# Mutating a minibinder against adenylate kinase

The target was adenylate kinase from the Parcubacteria group, an enzyme that transfers phosphate between adenine nucleotides. Its binding site combined hydrophobic patches, exposed backbone and basic side chains, which a 64-residue minibinder approached mainly through its second and third helices.

Target sequence: MKVSSKPRTFPLDAKSPKEDHRVFGKVRDKPKAIVIYGPPGAGKGTQADLIARNFGFIHFDTGKYFEKILYNPSFSKDPIIRRERKNFETGKLMTPSWVSKMVRIRTRKMAMAGMSIVFSGSPRTVYETKKLLPILEKLYGRENVIFFVIKVTESDSINRNSHRLVCSICGSQFLYTGRKSLSLKGTCPFCGGKLFKRTLDKPEVIRLRIKEYESRTKPLFMELQSRGYKTFEVEGTLAPFKVFEIIKKRIYTGK

Starting binder sequence: MSFVEAFKELFSKAKTLEEARRVWDEFIRYANAVGSEVVTPDSFFEVQDALFDQLEKRGLLNGQ

Structure prediction before any mutation:
């Protein structure tokens, strides 16, 4: 099939089928809240993107959300935004209570709009969960709040993170294998932007991030399971489309 | 007109939450039809943010 790379195509010339179908690209019966856990390189963002694209979930990527808020010209005079931007730019942590509050406010608004949400970067700690989970339960119903953990070994996590290129323009990520990817020519196949190696993904840094995940996030998943929430472990060494097929089944077949 | 600008315009015409959600569903259908080489993760987020911005601007999210 010929694929056009014309991003300026007006998209609504296509007819809109009216289908009540809870699989792949269809209108859904009931909103859900999905949280994806996993160590670095597990594919959390990839799976969240697939869920969003295929089921119309809002992908709540905390990092992208705050980056856009901090540099949005409409908020340039807001004293809280100025403070948090300064913290971000000087290497200080953004104020944790403000971060948690903003996540909860955005979540509440999307739930009130009838939107399903998939989280790929929050909540990660007991504190964050204690603040967010009651809201998710109230707005979505406990049975519609679903937790996944994507399991990979430490060696898989290190290997995946150390073999990535990132497009400087569109942010697309590519695994390089040397000779089989067009992305190894230094140019993003999607937008033409320059590709950069993520040199900050050194093994020692990745090991520290894995330890933080194991100490702060992994015990939370076990706690949720013990409390009777819908929790699913997914083997992350599978191809991304196979991981997605497993996740899809769990979302709509429940348990 | 880029698809981002096109969907922003459609969101601006939405007067109810239901209309905005319909535009969002059309975007999802478009994104699936054209694939990730056209609607990249970053441009997906851009349309998603536009939905949010429009809903807040028009007061379609309670408590705004």
């Amino acid at each position: 099939m010929k694929v056009s790379s014309k991003p300026r195509t007006f998209p609504l010339d296509a007819k809109s089928p009216k289908e009540d179908h809870r699989v792949f690209g269809k209108v859904r019966d009931k909103p859900k809240a999905i949280v994806i856990y996993g160590p670095p390189g597990a594919g959390k963002g990839t799976q969240a993107d697939l869920i969003a694209r295929n089921f119309g979930f809002i992908h709540f990527d905390t990092g992208k959300y705050f980056e856009k808020i901090l540099y949005n010209p409409s908020f340039s005079k807001d004293p809280i935004i100025r403070r948090e931007r300064k913290n971000f730019e000087t290497g200080k942590l953004m104020t944790p209570s403000w971060v948690s509050k903003m996540v909860r406010i955005r979540t509440r608004k999307m739930a009130m709009a009838g939107m399903s949400i998939v989280f790929s970067g929050s909540p990660r700690t007991v504190y964050e969960t204690k603040k967010l989970l009651p809201i998710l339960e109230k707005l979505y119903g406990r049975e519609n709040v679903i937790f996944f953990v994507i399991k990979v070994t430490e060696s898989d996590s290190i290997n995946r993170n150390s073999h990535r290129l990132v497009c400087s323009i569109c942010g697309s990520q590519f695994l390089y294998t040397g000779r089989k990817s067009l992305s190894l020519k230094g140019t993003c196949p999607f937008c033409g932007g320059k590709l950069f190696k993520r040199t900050l993904d050194k093994p020692e840094v990745i090991r520290l991030r894995i330890k933080e995940y194991e100490s702060r996030t992994k015990p939370l998943f076990m706690e949720l399971q013990s409390r009777g929430y819908k929790t699913f472990e997914v083997e992350g060494t599978l191809a991304p489309f196979k991981v997605f097929e497993i996740i899809k089944k769990r979302i709509y077949t429940g348990k | 007109m880029s698809f981002v600008e096109a969907f922003k315009e459609l969101f601006s015409k939405a007067k109810t939450l239901e209309e905005a959600r319909r535009v969002w569903d059309e975007f999802i259908r478009y994104a699936n039809a054209v694939g990730s080489e056209v609607v990249t993760p970053d441009s997906f987020f851009e349309v998603q943010d536009a939905l949010f911005d429009q809903l807040e601007k028009r007061g379609l999210l309670n408590g705004q």

All structures and binding outcomes described here were computed, not measured. Each design was derived from, and compared with, the best one so far, called the working design.

## Phenylalanine 7 to aspartate, serine 36 to phenylalanine, phenylalanine 44 to tyrosine and asparagine 62 to glutamate

Binder Phe44 lay against target Ala52 and Arg53, while the other three residues made marginal contact at most. The variant's predicted grip was far looser, and it was discarded. No reliable pose emerged, and no single mutation could be blamed.

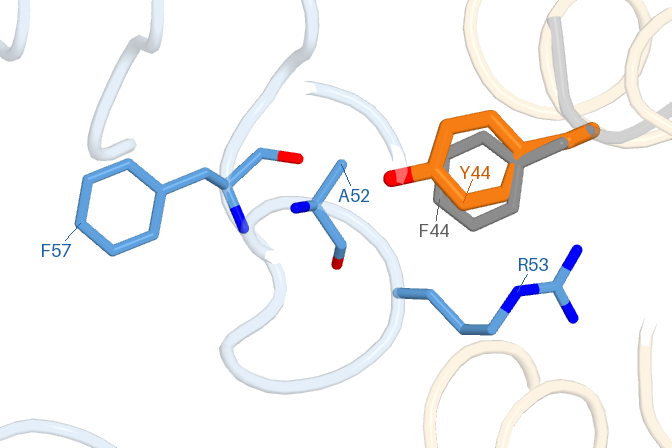
Phenylalanine 44 to tyrosine, overlaid on the earlier pose, with the old side chain gray, the new one orange and target Ala52, Arg53 and Phe57 blue. The close-ups each come from a single predicted structure, whose polar contacts are dashed; the text goes by what most predictions agree on, which may be fewer bonds.

## Glutamate 37 to lysine

Glu37, in a binder loop, rested on target Val3 and Phe190. Predicted affinity stayed level with the working design, which was retained. The lysine found no lasting partner, suggesting that the original contacts contributed little.

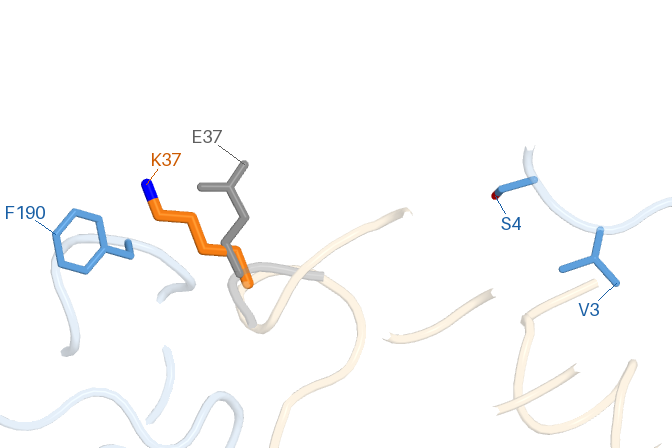
Glutamate 37 to lysine, near target Val3, Ser4 and Phe190.

## Arginine 29 to tyrosine, alanine 31 to tyrosine, phenylalanine 52 to aspartate and glutamine 64 to tryptophan

Binder Arg29 touched target Pro17, the Ala31 backbone hydrogen-bonded to target Arg53, and Phe52 covered target Arg106 and Met110; Gln64 was free. The variant was predicted to bind far less avidly and was dropped. It could not be placed confidently. Putting a charge against a partly hydrophobic patch was one plausible cause.

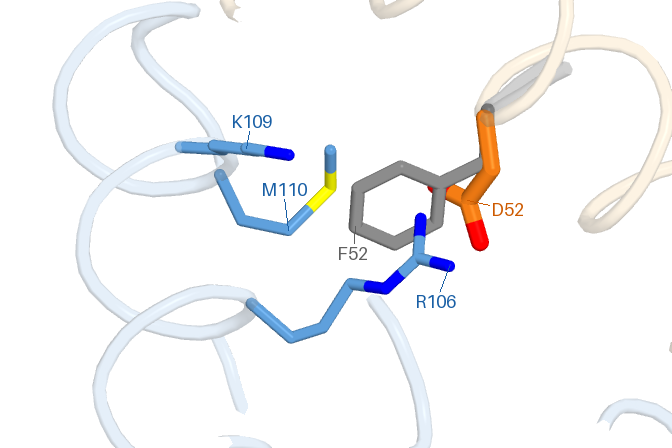
Phenylalanine 52 to aspartate, overlaid on the earlier pose beside target Arg106, Lys109 and Met110.

## Asparagine 62 to leucine

Asn62, in the binder's tail, grazed target Met112. With leucine, the modelled binder gripped worse, so asparagine stayed. Leu62 made no stable contact, but so small a difference did not explain the loss.

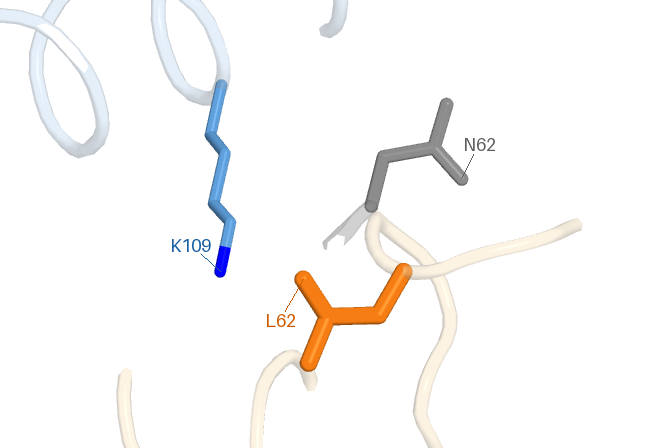
Asparagine 62 to leucine near target Lys109, with the old binder overlaid on the new pose.

## Aspartate 42 to asparagine

Asp42, early in the binder's third helix, formed a salt bridge with target Lys64. The variant's predicted grip was tighter, and it became the working design. Asn42 hydrogen-bonded to the backbone of target Ile169 and settled against Cys170, adding a bond between backbones, while binder Pro41 reached target Gly171. A neutral amide probably suited this loop because, unlike a carboxylate, it can donate a hydrogen bond to a carbonyl.

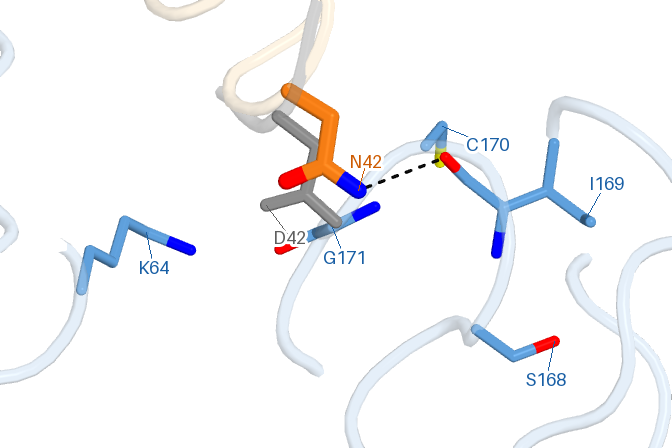
Aspartate 42 to asparagine, with target Lys64 and Ser168 through Gly171.

## Phenylalanine 7 to tryptophan, glutamate 26 to aspartate, arginine 29 to leucine and glutamate 56 to alanine

Binder Phe7 now touched target Phe10, Glu26 skimmed target Ser16, Arg29 engaged target Ser16 and Phe24, and Glu56 paired with target Lys109. A large loss in affinity was predicted, and the set was rejected. Removing a hydrogen bond and a salt bridge may have contributed, but there was no dependable pose to examine.

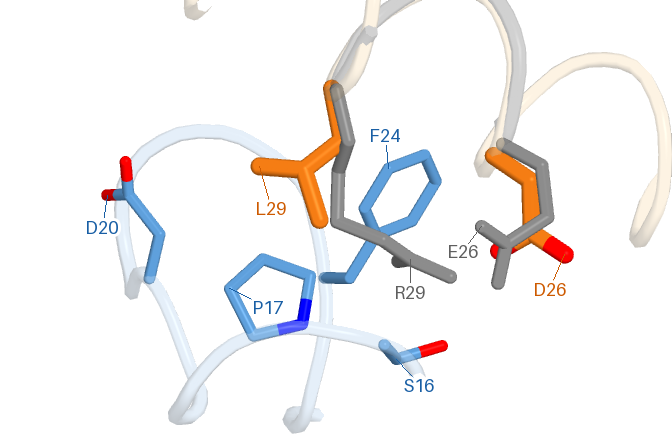
Glutamate 26 to aspartate and arginine 29 to leucine, overlaid on the earlier pose near target Ser16, Pro17, Asp20 and Phe24.

## Glutamate 37 to lysine and leucine 51 to asparagine

Binder Glu37 by now had no steady partner, and Leu51 in the third helix only brushed target Ile58 and Met115. The variant was expected to bind more avidly, and both mutations were kept. In a shifted pose, Lys37 met target Phe190, binder Pro41 met target Ser172, and Asn51 was free. Since Lys37 alone had been neutral, the gain may have depended on Asn51 or the earlier Asn42.

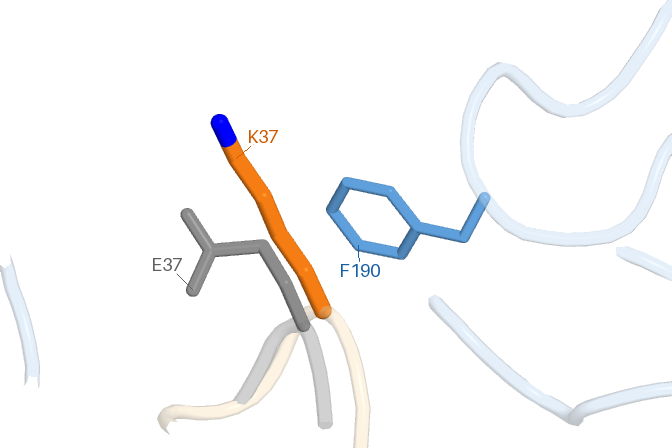
Glutamate 37 to lysine, beside target Phe190.

## Lysine 15 to glutamate

Lys15, between the binder's first two helices, had no persistent target contact. With glutamate, the modelled binder gripped about the same, and the mutation was set aside. The pose moved, but Glu15 also lacked a partner, which probably explained the indifference to charge.

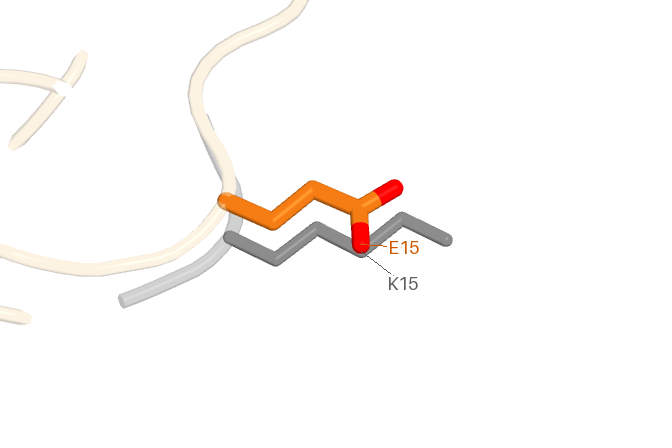
Lysine 15 to glutamate, with no target residue close enough to draw.

## Asparagine 42 to aspartate

Binder Asn42 hydrogen-bonded to target Lys64 and the backbone of Ile169 and Cys170. The reverted variant's predicted grip was looser, so asparagine remained. Asp42 recovered the Lys64 salt bridge but released the loop, supporting the inference that the loop contacts were worth more.

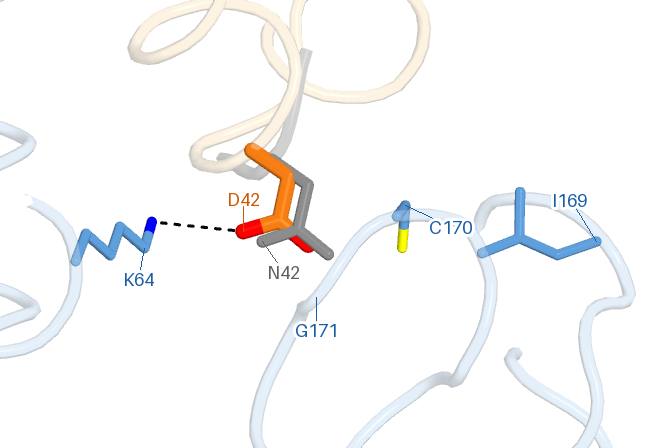
Asparagine 42 to aspartate, with target Lys64, Ile169, Cys170 and Gly171.

## Arginine 21 to lysine

Arg21, in the binder's second helix, hydrogen-bonded to the backbone of target Ala113. Computed affinity was essentially unchanged, and the working design stood. Lysine made the same bond, so either donor apparently sufficed.

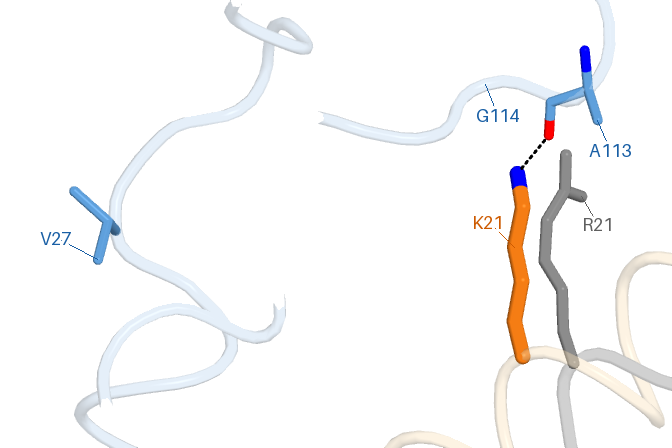
Arginine 21 to lysine, near target Val27, Ala113 and Gly114.

## Lysine 15 to glutamate, glutamate 26 to leucine, serine 36 to proline and aspartate 49 to glutamate

Binder Lys15 and Glu26 lacked steady partners, Ser36 grazed target Arg53, and Asp49 in the third helix paired with target Arg106. The variant was predicted to bind more avidly and became the working design.

The pose shifted, and Glu49 bridged both target Lys68 and Arg106, plausibly through its longer reach. Near the target's amino terminus, Leu26 lay against Leu12, binder Glu15 and Glu19 paired with target Arg8, and binder Ala14 and Glu19 met target Phe10. Pro36 remained marginal. No mutation could be credited separately, and Glu15 alone had made no difference.

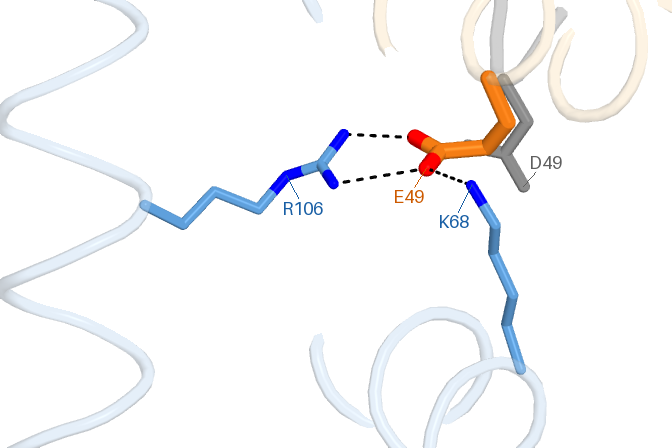
Aspartate 49 to glutamate, with target Lys68 and Arg106.

## Lysine 13 to glutamate, arginine 22 to glutamine, asparagine 42 to aspartate and phenylalanine 52 to leucine

Binder Lys13 touched target Phe10, Arg22 engaged target Leu12 and Asp13, Asn42 held the target's Cys170 loop, and Phe52 sat among target Ile58, Arg106, Met110 and Met115. The modelled binder gripped about the same, and the set was not adopted. Contacts thinned at every mutated position, with Leu52 keeping only the methionines and Asp42 only Lys64. This did not explain the parity, particularly as Asp42 alone had been unfavorable.

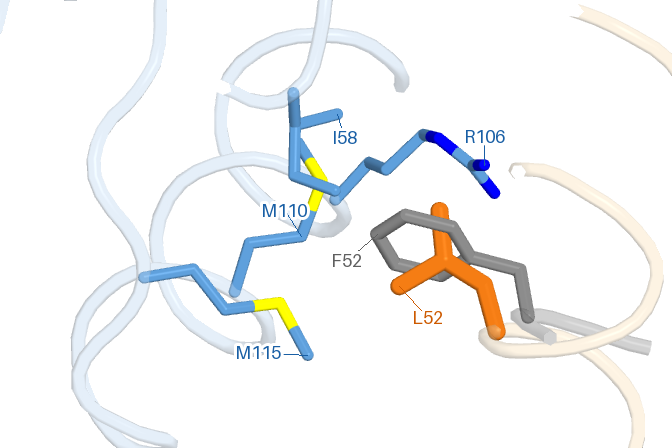
Phenylalanine 52 to leucine, among target Ile58, Arg106, Met110 and Met115.

## Glutamine 48 to tryptophan

Gln48, in the binder's third helix, lay on target Ile58 and hydrogen-bonded to the backbone of His59. The variant's predicted grip was looser, and glutamine was retained. Trp48 reached target Ile58, Met110 and Met115 but lost the hydrogen bond, for which broader hydrophobic contact apparently did not compensate.

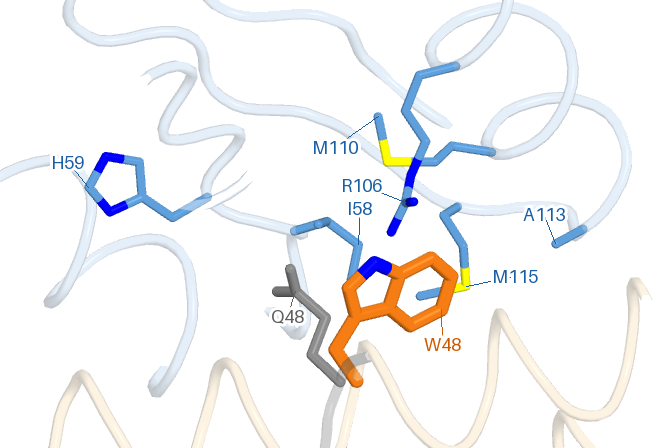
Glutamine 48 to tryptophan, near target Ile58, His59, Met110 and Met115.

## Lysine 37 to methionine

Binder Lys37 leaned on target Phe190. Predicted affinity matched that of the working design, which kept its lysine. Methionine met the same ring, suggesting that the contact relied on the side chain's nonpolar portion rather than its charge.

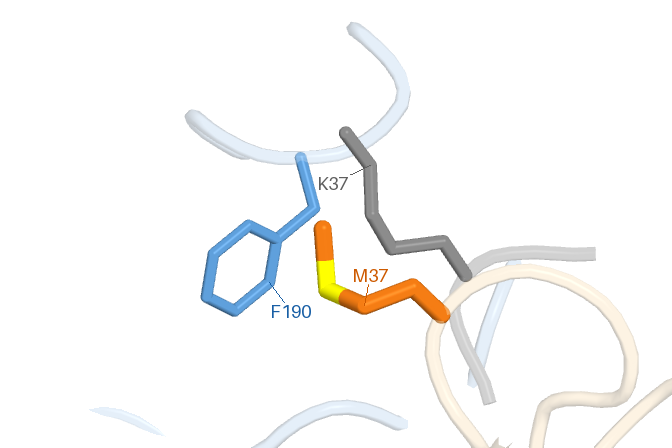
Lysine 37 to methionine, beside target Phe190.

## Glycine 35 to leucine

Gly35, in a binder loop, scarcely reached target Arg53. The variant was expected to bind much as before and was not carried forward. Leucine was equally peripheral, so its bulk probably went unused.

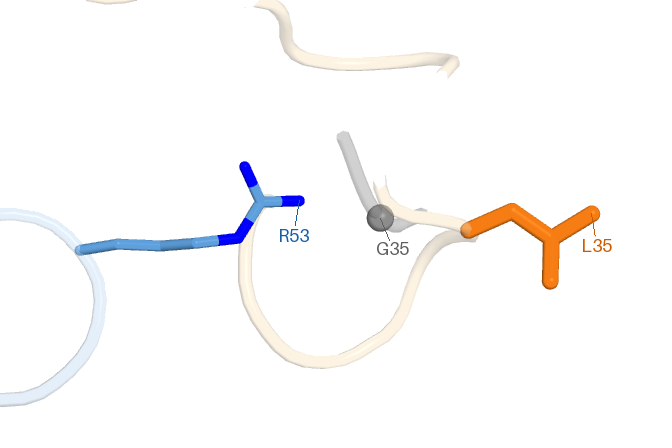
Glycine 35 to leucine, near target Arg53.

## Tryptophan 24 to leucine

Trp24, in the binder's second helix, covered target Gly56 and Ile58 and hydrogen-bonded to the Gly56 backbone. With leucine, the modelled binder gripped far worse, and the mutation was rejected. Leu24 held no steady contact, presumably because it lacked both the indole's reach and its hydrogen bond donor.

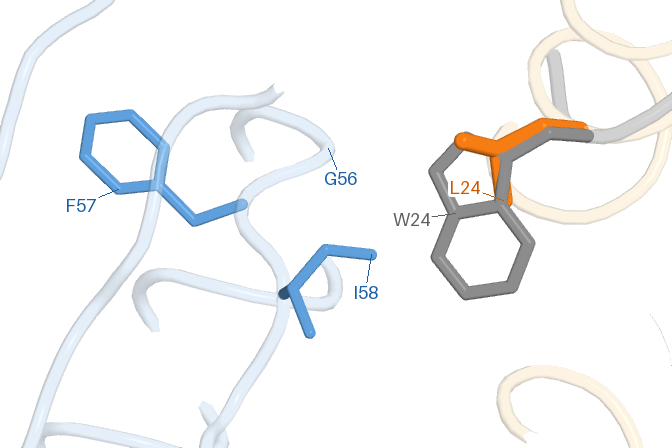
Tryptophan 24 to leucine, with target Gly56, Phe57 and Ile58.

## Glutamine 48 to isoleucine

Binder Gln48 still engaged target Ile58 and the His59 backbone. The isoleucine variant's predicted grip was looser, leaving the working design unchanged. Ile48 touched Ile58 but, like tryptophan, lost the backbone bond, which strengthened the case that this bond mattered.

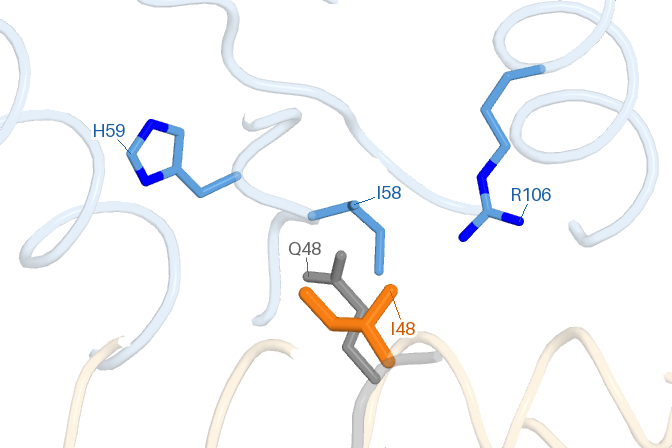
Glutamine 48 to isoleucine, near target Ile58, His59 and Arg106.

## The resulting design and what the predictions favored

The best design carried Glu15, Leu26, Pro36, Lys37, Asn42, Glu49 and Asn51. It was predicted to bind far better than the starting binder, with a confidently modelled interface.

Final binder sequence: MSFVEAFKELFSKAETLEEARRVWDLFIRYANAVGPKVVTPNSFFEVQEANFDQLEKRGLLNGQ

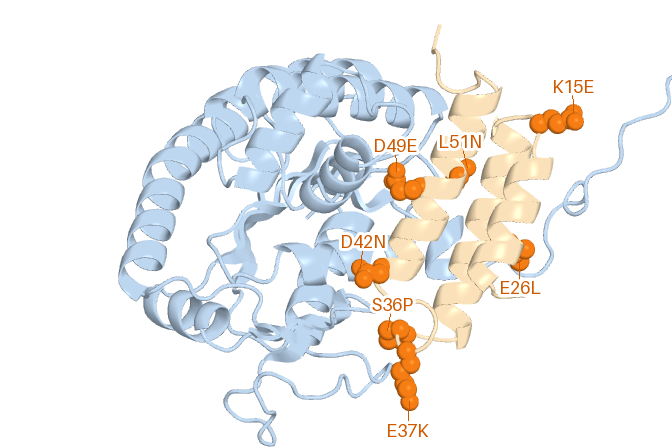
The final complex, with the target pale blue, the binder pale orange and side chains that differ from the start as orange spheres.

The predictions most clearly favored side chains able to hydrogen-bond to exposed target backbone: an indole at binder position 24 for Gly56, and amides at 42 for Ile169 and at 48 for His59. With less direct evidence, they favored a hydrophobic residue at 52 against target Met110 and Met115, leucine at 26 against target Leu12, and acids at 15, 49 and 56 facing target Arg8, Lys68, Arg106 and Lys109.

Binder positions 21, 35 and 37 tolerated the substitutions tried. The changes to avoid, according to the predictions, were leucine at 24 or 62, hydrophobic replacements at 48 and, at least as a lone mutation, aspartate at 42.